Side-chain replacements in a minibinder against a fimbrial protein

The target, a fimbrial protein from Enterobacteriaceae, has the sequence: MRITVFLLTFLSFLSDLWAVDIPINITGTIIIPPCQINNSNPVDVDFGNIRVSELDTKEHIKVVSFPVYCPYHQGEAYVKMTGQSMTGKDNVLATNIDGLGIELYQGGEGTGNHLILGSGSSGYGYEVINALSEKNVERTTFTFTAKIYKAEGVTINSGEFSASALINIVYL

The starting binder, 74 residues long, has the sequence: SENIYLEIYLYRKEIYEVLEDGSRRRLDVDGFKIVESWEEGRRRFAIVRFRLDGRWFRLLLDIRERRIVEAEEI

Co-folded model of the target and the binder:
Amino acid sequence: MRITVFLLTFLSFLSDLWAVDIPINITGTIIIPPCQINNSNPVDVDFGNIRVSELDTKEHIKVVSFPVYCPYHQGEAYVKMTGQSMTGKDNVLATNIDGLGIELYQGGEGTGNHLILGSGSSGYGYEVINALSEKNVERTTFTFTAKIYKAEGVTINSGEFSASALINIVYL
Amino acid sequence: SENIYLEIYLYRKEIYEVLEDGSRRRLDVDGFKIVESWEEGRRRFAIVRFRLDGRWFRLLLDIRERRIVEAEEI
């Protein structure tokens, strides 16, 4: 009687051993292509000659548009513009001339939506509000407004000025 | 138990295994399909299905965070 009960119990444990699952833990990341900017060409903005005396009395504005190609275009569009901002100014790109910057806005002239520099809390920049002519399409146009900014109380030296930024557009 | 780290090129339908030395190996998958996608608040999710080595897998993806949330063999 003891041997028979022991054998039956042992066979039950052997059955469990024959049915062992080997777990596989799968983790990872997802790669979604960003938008292609201006056919992979630089976007150049030229303000021409600006008189130092006119920095306070006239607006110096350029509206800039370029094509974007977004193989993935579902969800929310984000624009990440990376460059040195002027201290305390999150939408003003610093130039090589102290006190002189480029104030950036989404879309055409007079829209008022800031084009904020940096990665934002998302790491992908900030939501596109009105900078894209059409959202959630494969091919469209990105538009921003660049306005010369002069810090108050700073004497601006004459000379060539320049600034640069990187732009990336993705859908999330 | 085995830990597998993937890089999924969602719209190219390509999957790479990332090995411990950082090298990548393309997996021979077929039947890759985005079965479903939806939004919950500010988050976007997708379910993908594919076959690897005769075995079917279903993955829940967090598109906003670019992460695999859950994986199961089906």

The site centres on a target strand running from Ile24 to Ile31. The binder's first strand pairs with it through backbone hydrogen bonds, and its seventh strand bonds to target Gly28 and Ile30. Nearby lie target Ile32, Pro33, Pro71, Tyr72, Tyr78 and Leu172. All structures and binding effects here are computed, and however plausible, none has been measured. Each round modifies the current lead, initially the starting binder.

The first round changes Ile63 to Phe, in a binder loop resting on target Leu172. In the model, the variant looks neither better nor worse than the current lead. The ring also reaches target Ile30, Ile32 and Tyr72, but binder Arg66 loses Ile32, which may offset the gain. Ile63 stays.

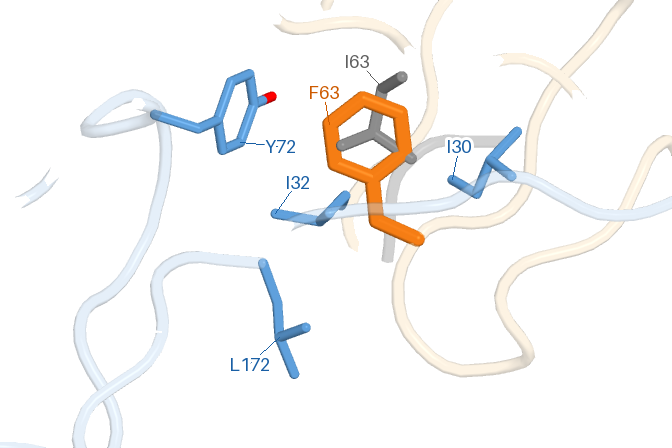
Ile63 to Phe near target Ile30, Ile32, Tyr72 and Leu172, with the old side chain gray, the new one orange and target residues blue, as in all close-ups. The close-ups each come from a single predicted structure, whose polar contacts are dashed; the discussion ignores those that don't recur across predictions.

Round two changes Tyr5 to His, where the binder's first strand lies against target Thr27 and Gly28. The calculation suggests unchanged binding. Histidine keeps both contacts and hydrogen-bonds to Thr27, while binder Arg42 gains a salt bridge with target Glu127. Such polar bonds may barely repay the cost of displacing water. Tyr5 is retained.

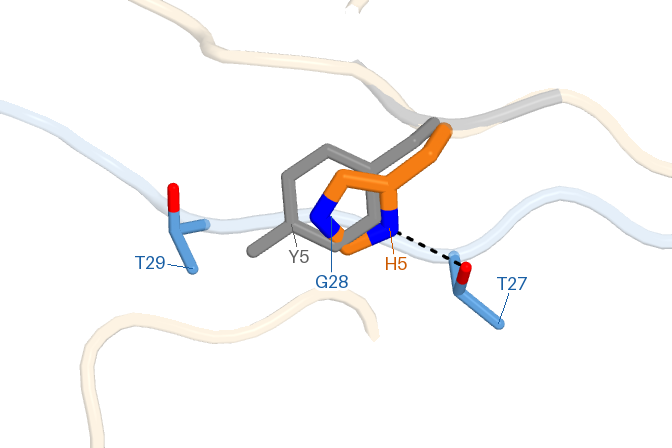
Tyr5 to His beside target Thr27, Gly28 and Thr29.

Round three changes Ile68 to Tyr. This seventh-strand isoleucine covers target Thr27 and Gly28 and shares a backbone hydrogen bond with the glycine. The prediction is a probably worse binder, and the lead stands. No reliable pose emerges, but a large ring may fit poorly so close to the target backbone.

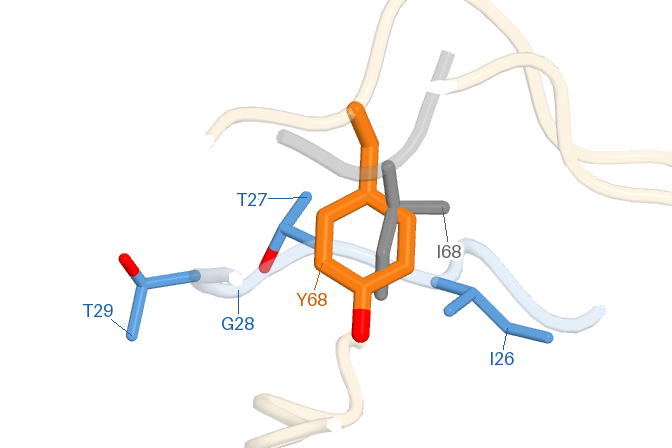
Ile68 to Tyr with target Ile26 through Thr29.

Round four tries Ile68 to Ser over the same two target residues. Were the binder to adopt it, the expected result would be a loss of binding, so it is set aside. The pose is uncertain. Serine presumably offers too little nonpolar surface, suggesting that avoiding bulk is not enough.

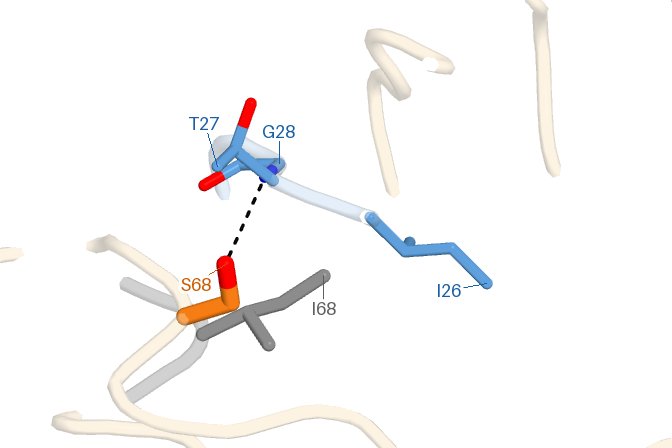
Ile68 to Ser with target Ile26, Thr27 and Gly28.

Round five changes Ile8 to Gly, a first-strand residue whose backbone bonds to target Thr29 and Ile31. The variant looks like a worse binder in the model and is dropped. It has no dependable pose. Glycine can make the same bonds, but its flexibility may loosen the strand that presents them.

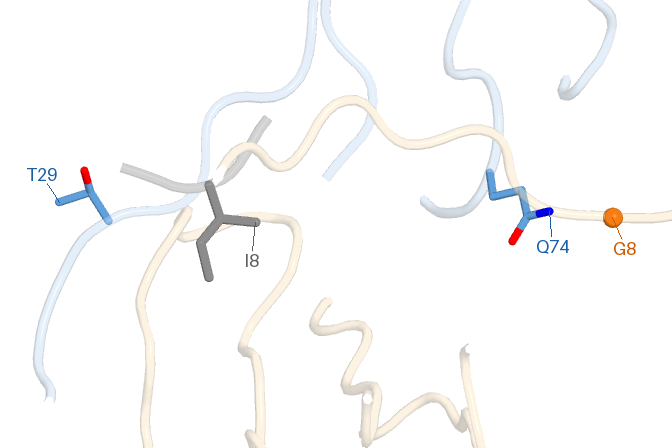
Ile8 to Gly, laid onto the earlier design's pose, with target Thr29 and Gln74.

Round six combines Leu6 to Asn, Ile8 to Gln and Arg55 to Leu. Binder Leu6 contacts target Ile26 and, like Ile8, pairs with the target backbone, while Arg55 grazes target Ile24. The calculation suggests far poorer binding, with no trustworthy pose, and none is kept. Making two nonpolar strand residues polar could be responsible, though the effects cannot be separated.

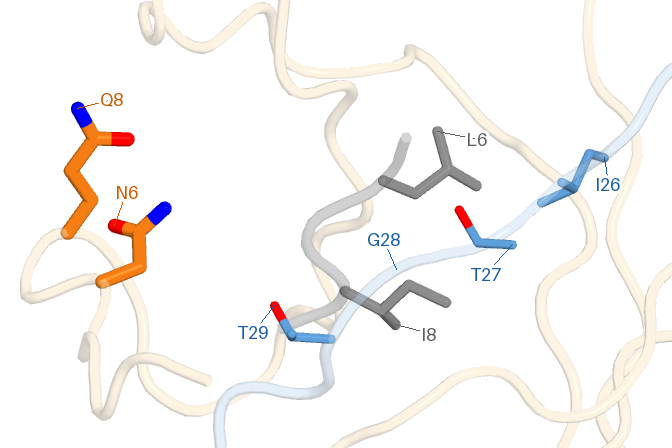
Leu6 to Asn and Ile8 to Gln, laid onto the earlier design's pose, with target Ile26 through Thr29.

Round seven brings Glu2 to His, Arg44 to Thr and Arg66 to Phe. Binder Glu2 makes backbone bonds to target Pro23 and Asn25, and Arg44 touches target Gly75. Arg66 bonds to the backbone of target Ile30 and lies against Ile30 and Ile32. By prediction this is probably a worse binder, and it is discarded. With the pose unresolved, contacts offer no explanation.

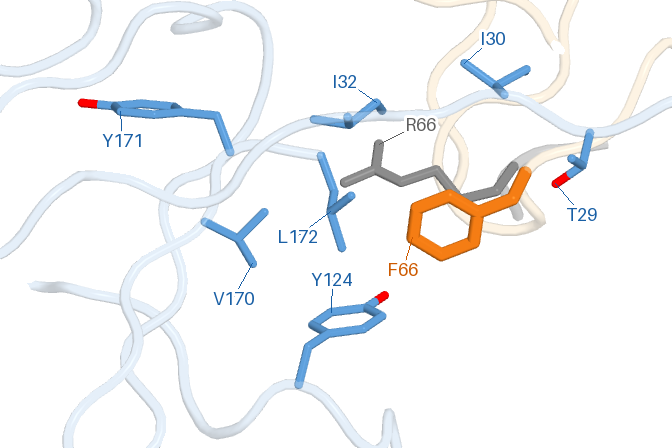
Arg66 to Phe among target residues including Ile30, Ile32 and Leu172.

Round eight joins Leu6 to Met, Arg64 to Glu and Ile68 to Val. Binder Leu6 and Ile68 meet the target strand, while Arg64, in a loop, hydrogen-bonds to target Tyr78 and rests on Leu172. Adopting all three would be expected to leave binding about the same, so the lead stands. Methionine and valine preserve the old contacts, probably because they remain nonpolar and similar in size. Glu64 loses Tyr78 and only brushes Leu172, but new contacts from binder Arg55 and Phe57 to target Ile24 may compensate.

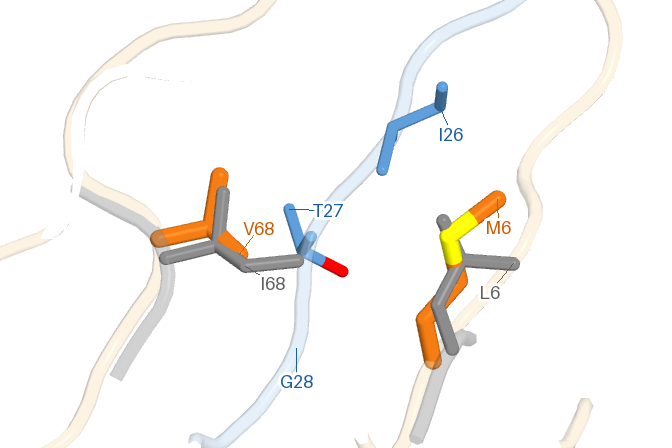
Leu6 to Met and Ile68 to Val with target Ile26, Thr27 and Gly28.

Round nine changes Asn3, Arg64 and Arg66 each to Tyr. Binder Asn3 hydrogen-bonds to target Asn25, and the arginines contact the target's Tyr78, Leu172, Ile30 and Ile32. The modelled variant looks worse than the current lead and is not kept. No firm pose is found. Rigid rings may substitute poorly for flexible arginines, but no single replacement can be blamed.

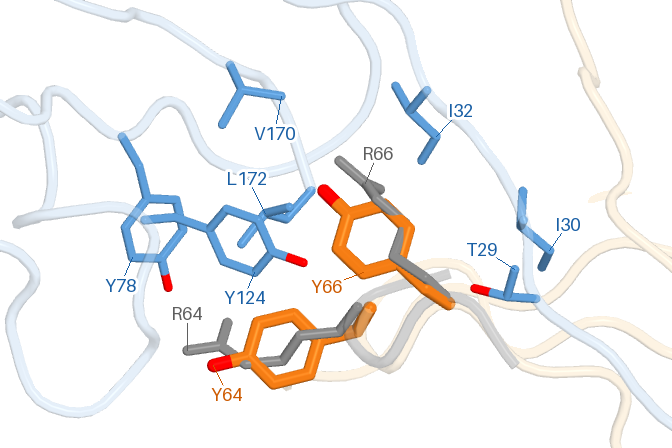
Arg64 to Tyr and Arg66 to Tyr near target Ile30, Ile32, Tyr78 and Leu172.

Round ten alters the binder's first strand with Glu2 to Met, Ile8 to Glu and Tyr9 to His. The first two positions pair with the target backbone, and Tyr9 leans on target Ile31. The calculation suggests far poorer binding, and the set is dropped. The pose is doubtful, but this is another unfavorable variant lacking Ile8, whose branched side chain may support the strand.

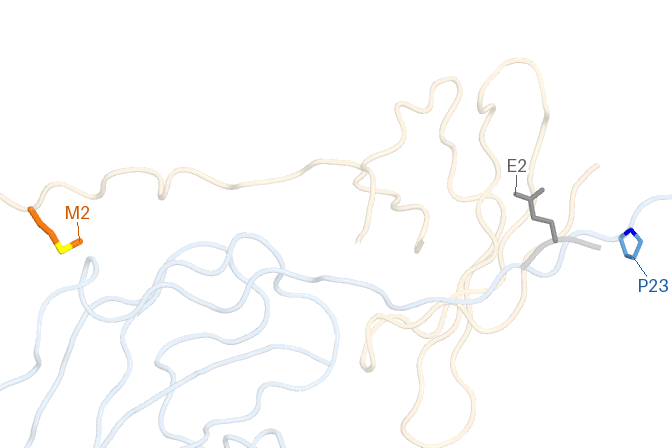
Glu2 to Met, laid onto the earlier design's pose, beside target Pro23.

Round eleven tries Ile68 to Lys, again over target Thr27 and Gly28. The computed verdict is a probably worse binder, without a reliable pose, so isoleucine remains. Taken with tyrosine, serine and valine, lysine suggests that this spot prefers a compact, branched, nonpolar side chain.

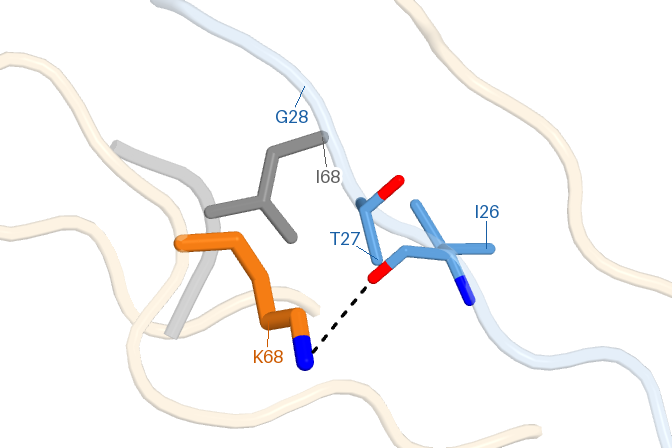
Ile68 to Lys with target Ile26, Thr27 and Gly28.

Round twelve repeats Glu2 to His and Arg44 to Thr, now with Arg66 to Leu, where arginine meets target Ile30 and Ile32. Were the binder to take these on, binding would be predicted to weaken, and they are left out. The pose is again unsettled. Neither leucine nor phenylalanine at 66 succeeds in this company, but the two shared replacements could be the cause.

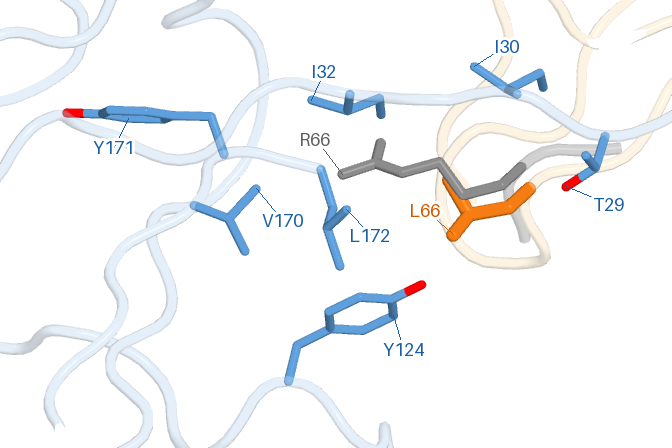
Arg66 to Leu among target residues including Ile30, Ile32 and Leu172.

Round thirteen changes Glu7 to Tyr, a first-strand residue that only skims target Thr29. The variant looks like a worse binder in the model and is rejected. It yields no credible pose, and so faint an original contact does not explain the loss.

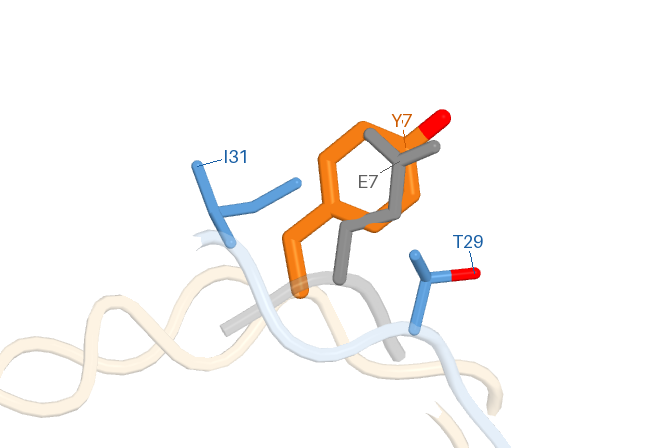
Glu7 to Tyr beside target Thr29 and Ile31.

Round fourteen combines Tyr11 to Leu, Arg42 to Gly and Ala46 to Met. Binder Tyr11, in the loop after the first strand, lies against target Ile32 and Tyr72. Arg42 grazes target Tyr78, and Ala46 has no steady target contact. The calculation suggests far better binding, and this becomes the current lead. Leu11 meets target Pro33, Pro71 and Tyr72, Met46 also reaches Tyr72, and Gly42 makes no lasting contact. Binder Ile63 gains target Ile32, while Leu10 and Phe57 lose target Ile30 and Ile26, respectively. A better nonpolar fit around Tyr72 is plausible, but the credit belongs to the set.

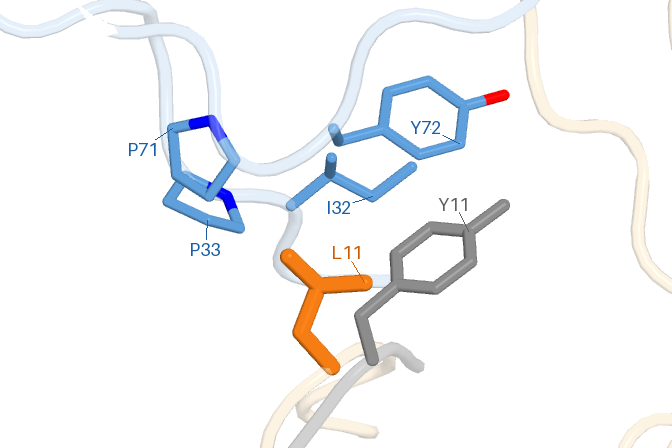
Tyr11 to Leu with target Ile32, Pro33, Pro71 and Tyr72.

Round fifteen changes Leu11 to Ala, where the leucine touches target Pro33, Pro71 and Tyr72. By prediction this is probably a better binder, and it becomes the current lead. Alanine keeps both prolines and gives up Tyr72, while binder Leu10 gains target Tyr72 and regains Ile30. Binder Met46 loses Tyr72, Ile63 loses Ile32, and Arg44 shifts from target Gln74 to Gly75. The smaller side chain may let the loop settle with Leu10 against the target.

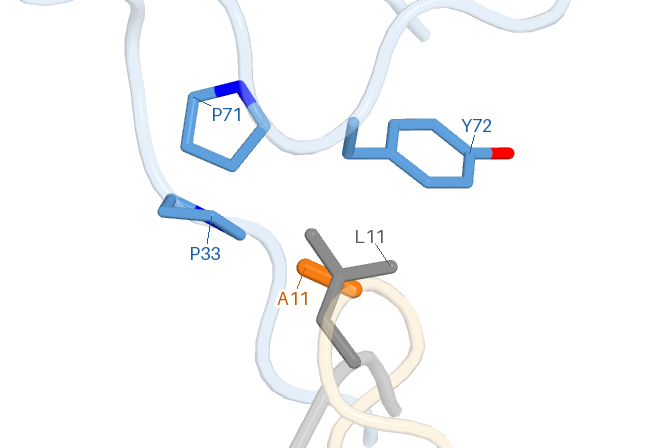
Leu11 to Ala with target Pro33, Pro71 and Tyr72.

Round sixteen brings Ser1 to Gln, Tyr5 to Glu and Leu61 to Ile. These binder residues touch target Pro23, Thr27 with Gly28, and Ile30, respectively. Adopting them would be expected to make no real difference, and the lead stands. Gln1 moves to target Asn25, Glu5 barely reaches its partners, and Ile61 keeps Ile30. Gains elsewhere, including binder Phe57 on target Ile26, may balance losses such as binder Arg66 on target Ile32.

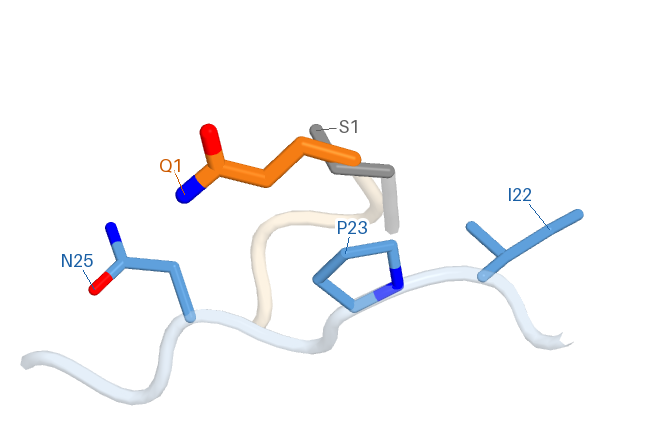
Ser1 to Gln with target Ile22, Pro23 and Asn25.

The best design comes from round fifteen and carries Tyr11 to Ala, Arg42 to Gly and Ala46 to Met. It is predicted to bind far better than the start, with a confidently modelled interface. Its sequence is: SENIYLEIYLARKEIYEVLEDGSRRRLDVDGFKIVESWEEGGRRFMIVRFRLDGRWFRLLLDIRERRIVEAEEI

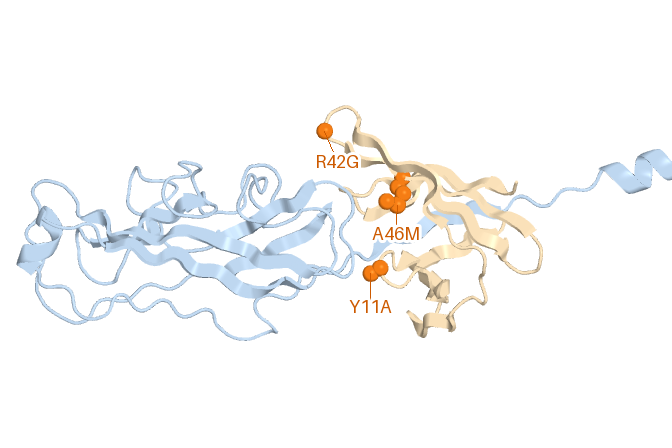
The final complex, with the target pale blue, the binder pale orange and side chains that differ from the start as orange spheres.

The predictions favor a binder that pairs with the target strand through the backbones of positions 2, 4, 6, 8, 10 and 66. Nonpolar side chains at binder positions 4, 6, 10, 61 and 71 cover target Ile24, Ile26, Ile30 and Ile32. Position 8 is best left as isoleucine, and position 68 suits isoleucine, or perhaps valine, over target Thr27 and Gly28. Position 11 favors a small residue against target Pro33 and Pro71, leaving Tyr72 to binder Leu10. Binder Ile63 and Arg64 cover target Leu172, while positions 5 and 63 tolerate some change.

The predictions disfavor large, polar or charged residues at binder position 68, glycine at 8 and tyrosine at 7. Less certainly, since they changed only in groups, they argue against polar residues at 6 and 8 and against replacing Arg66. Extra contacts alone are no assurance of better predicted binding.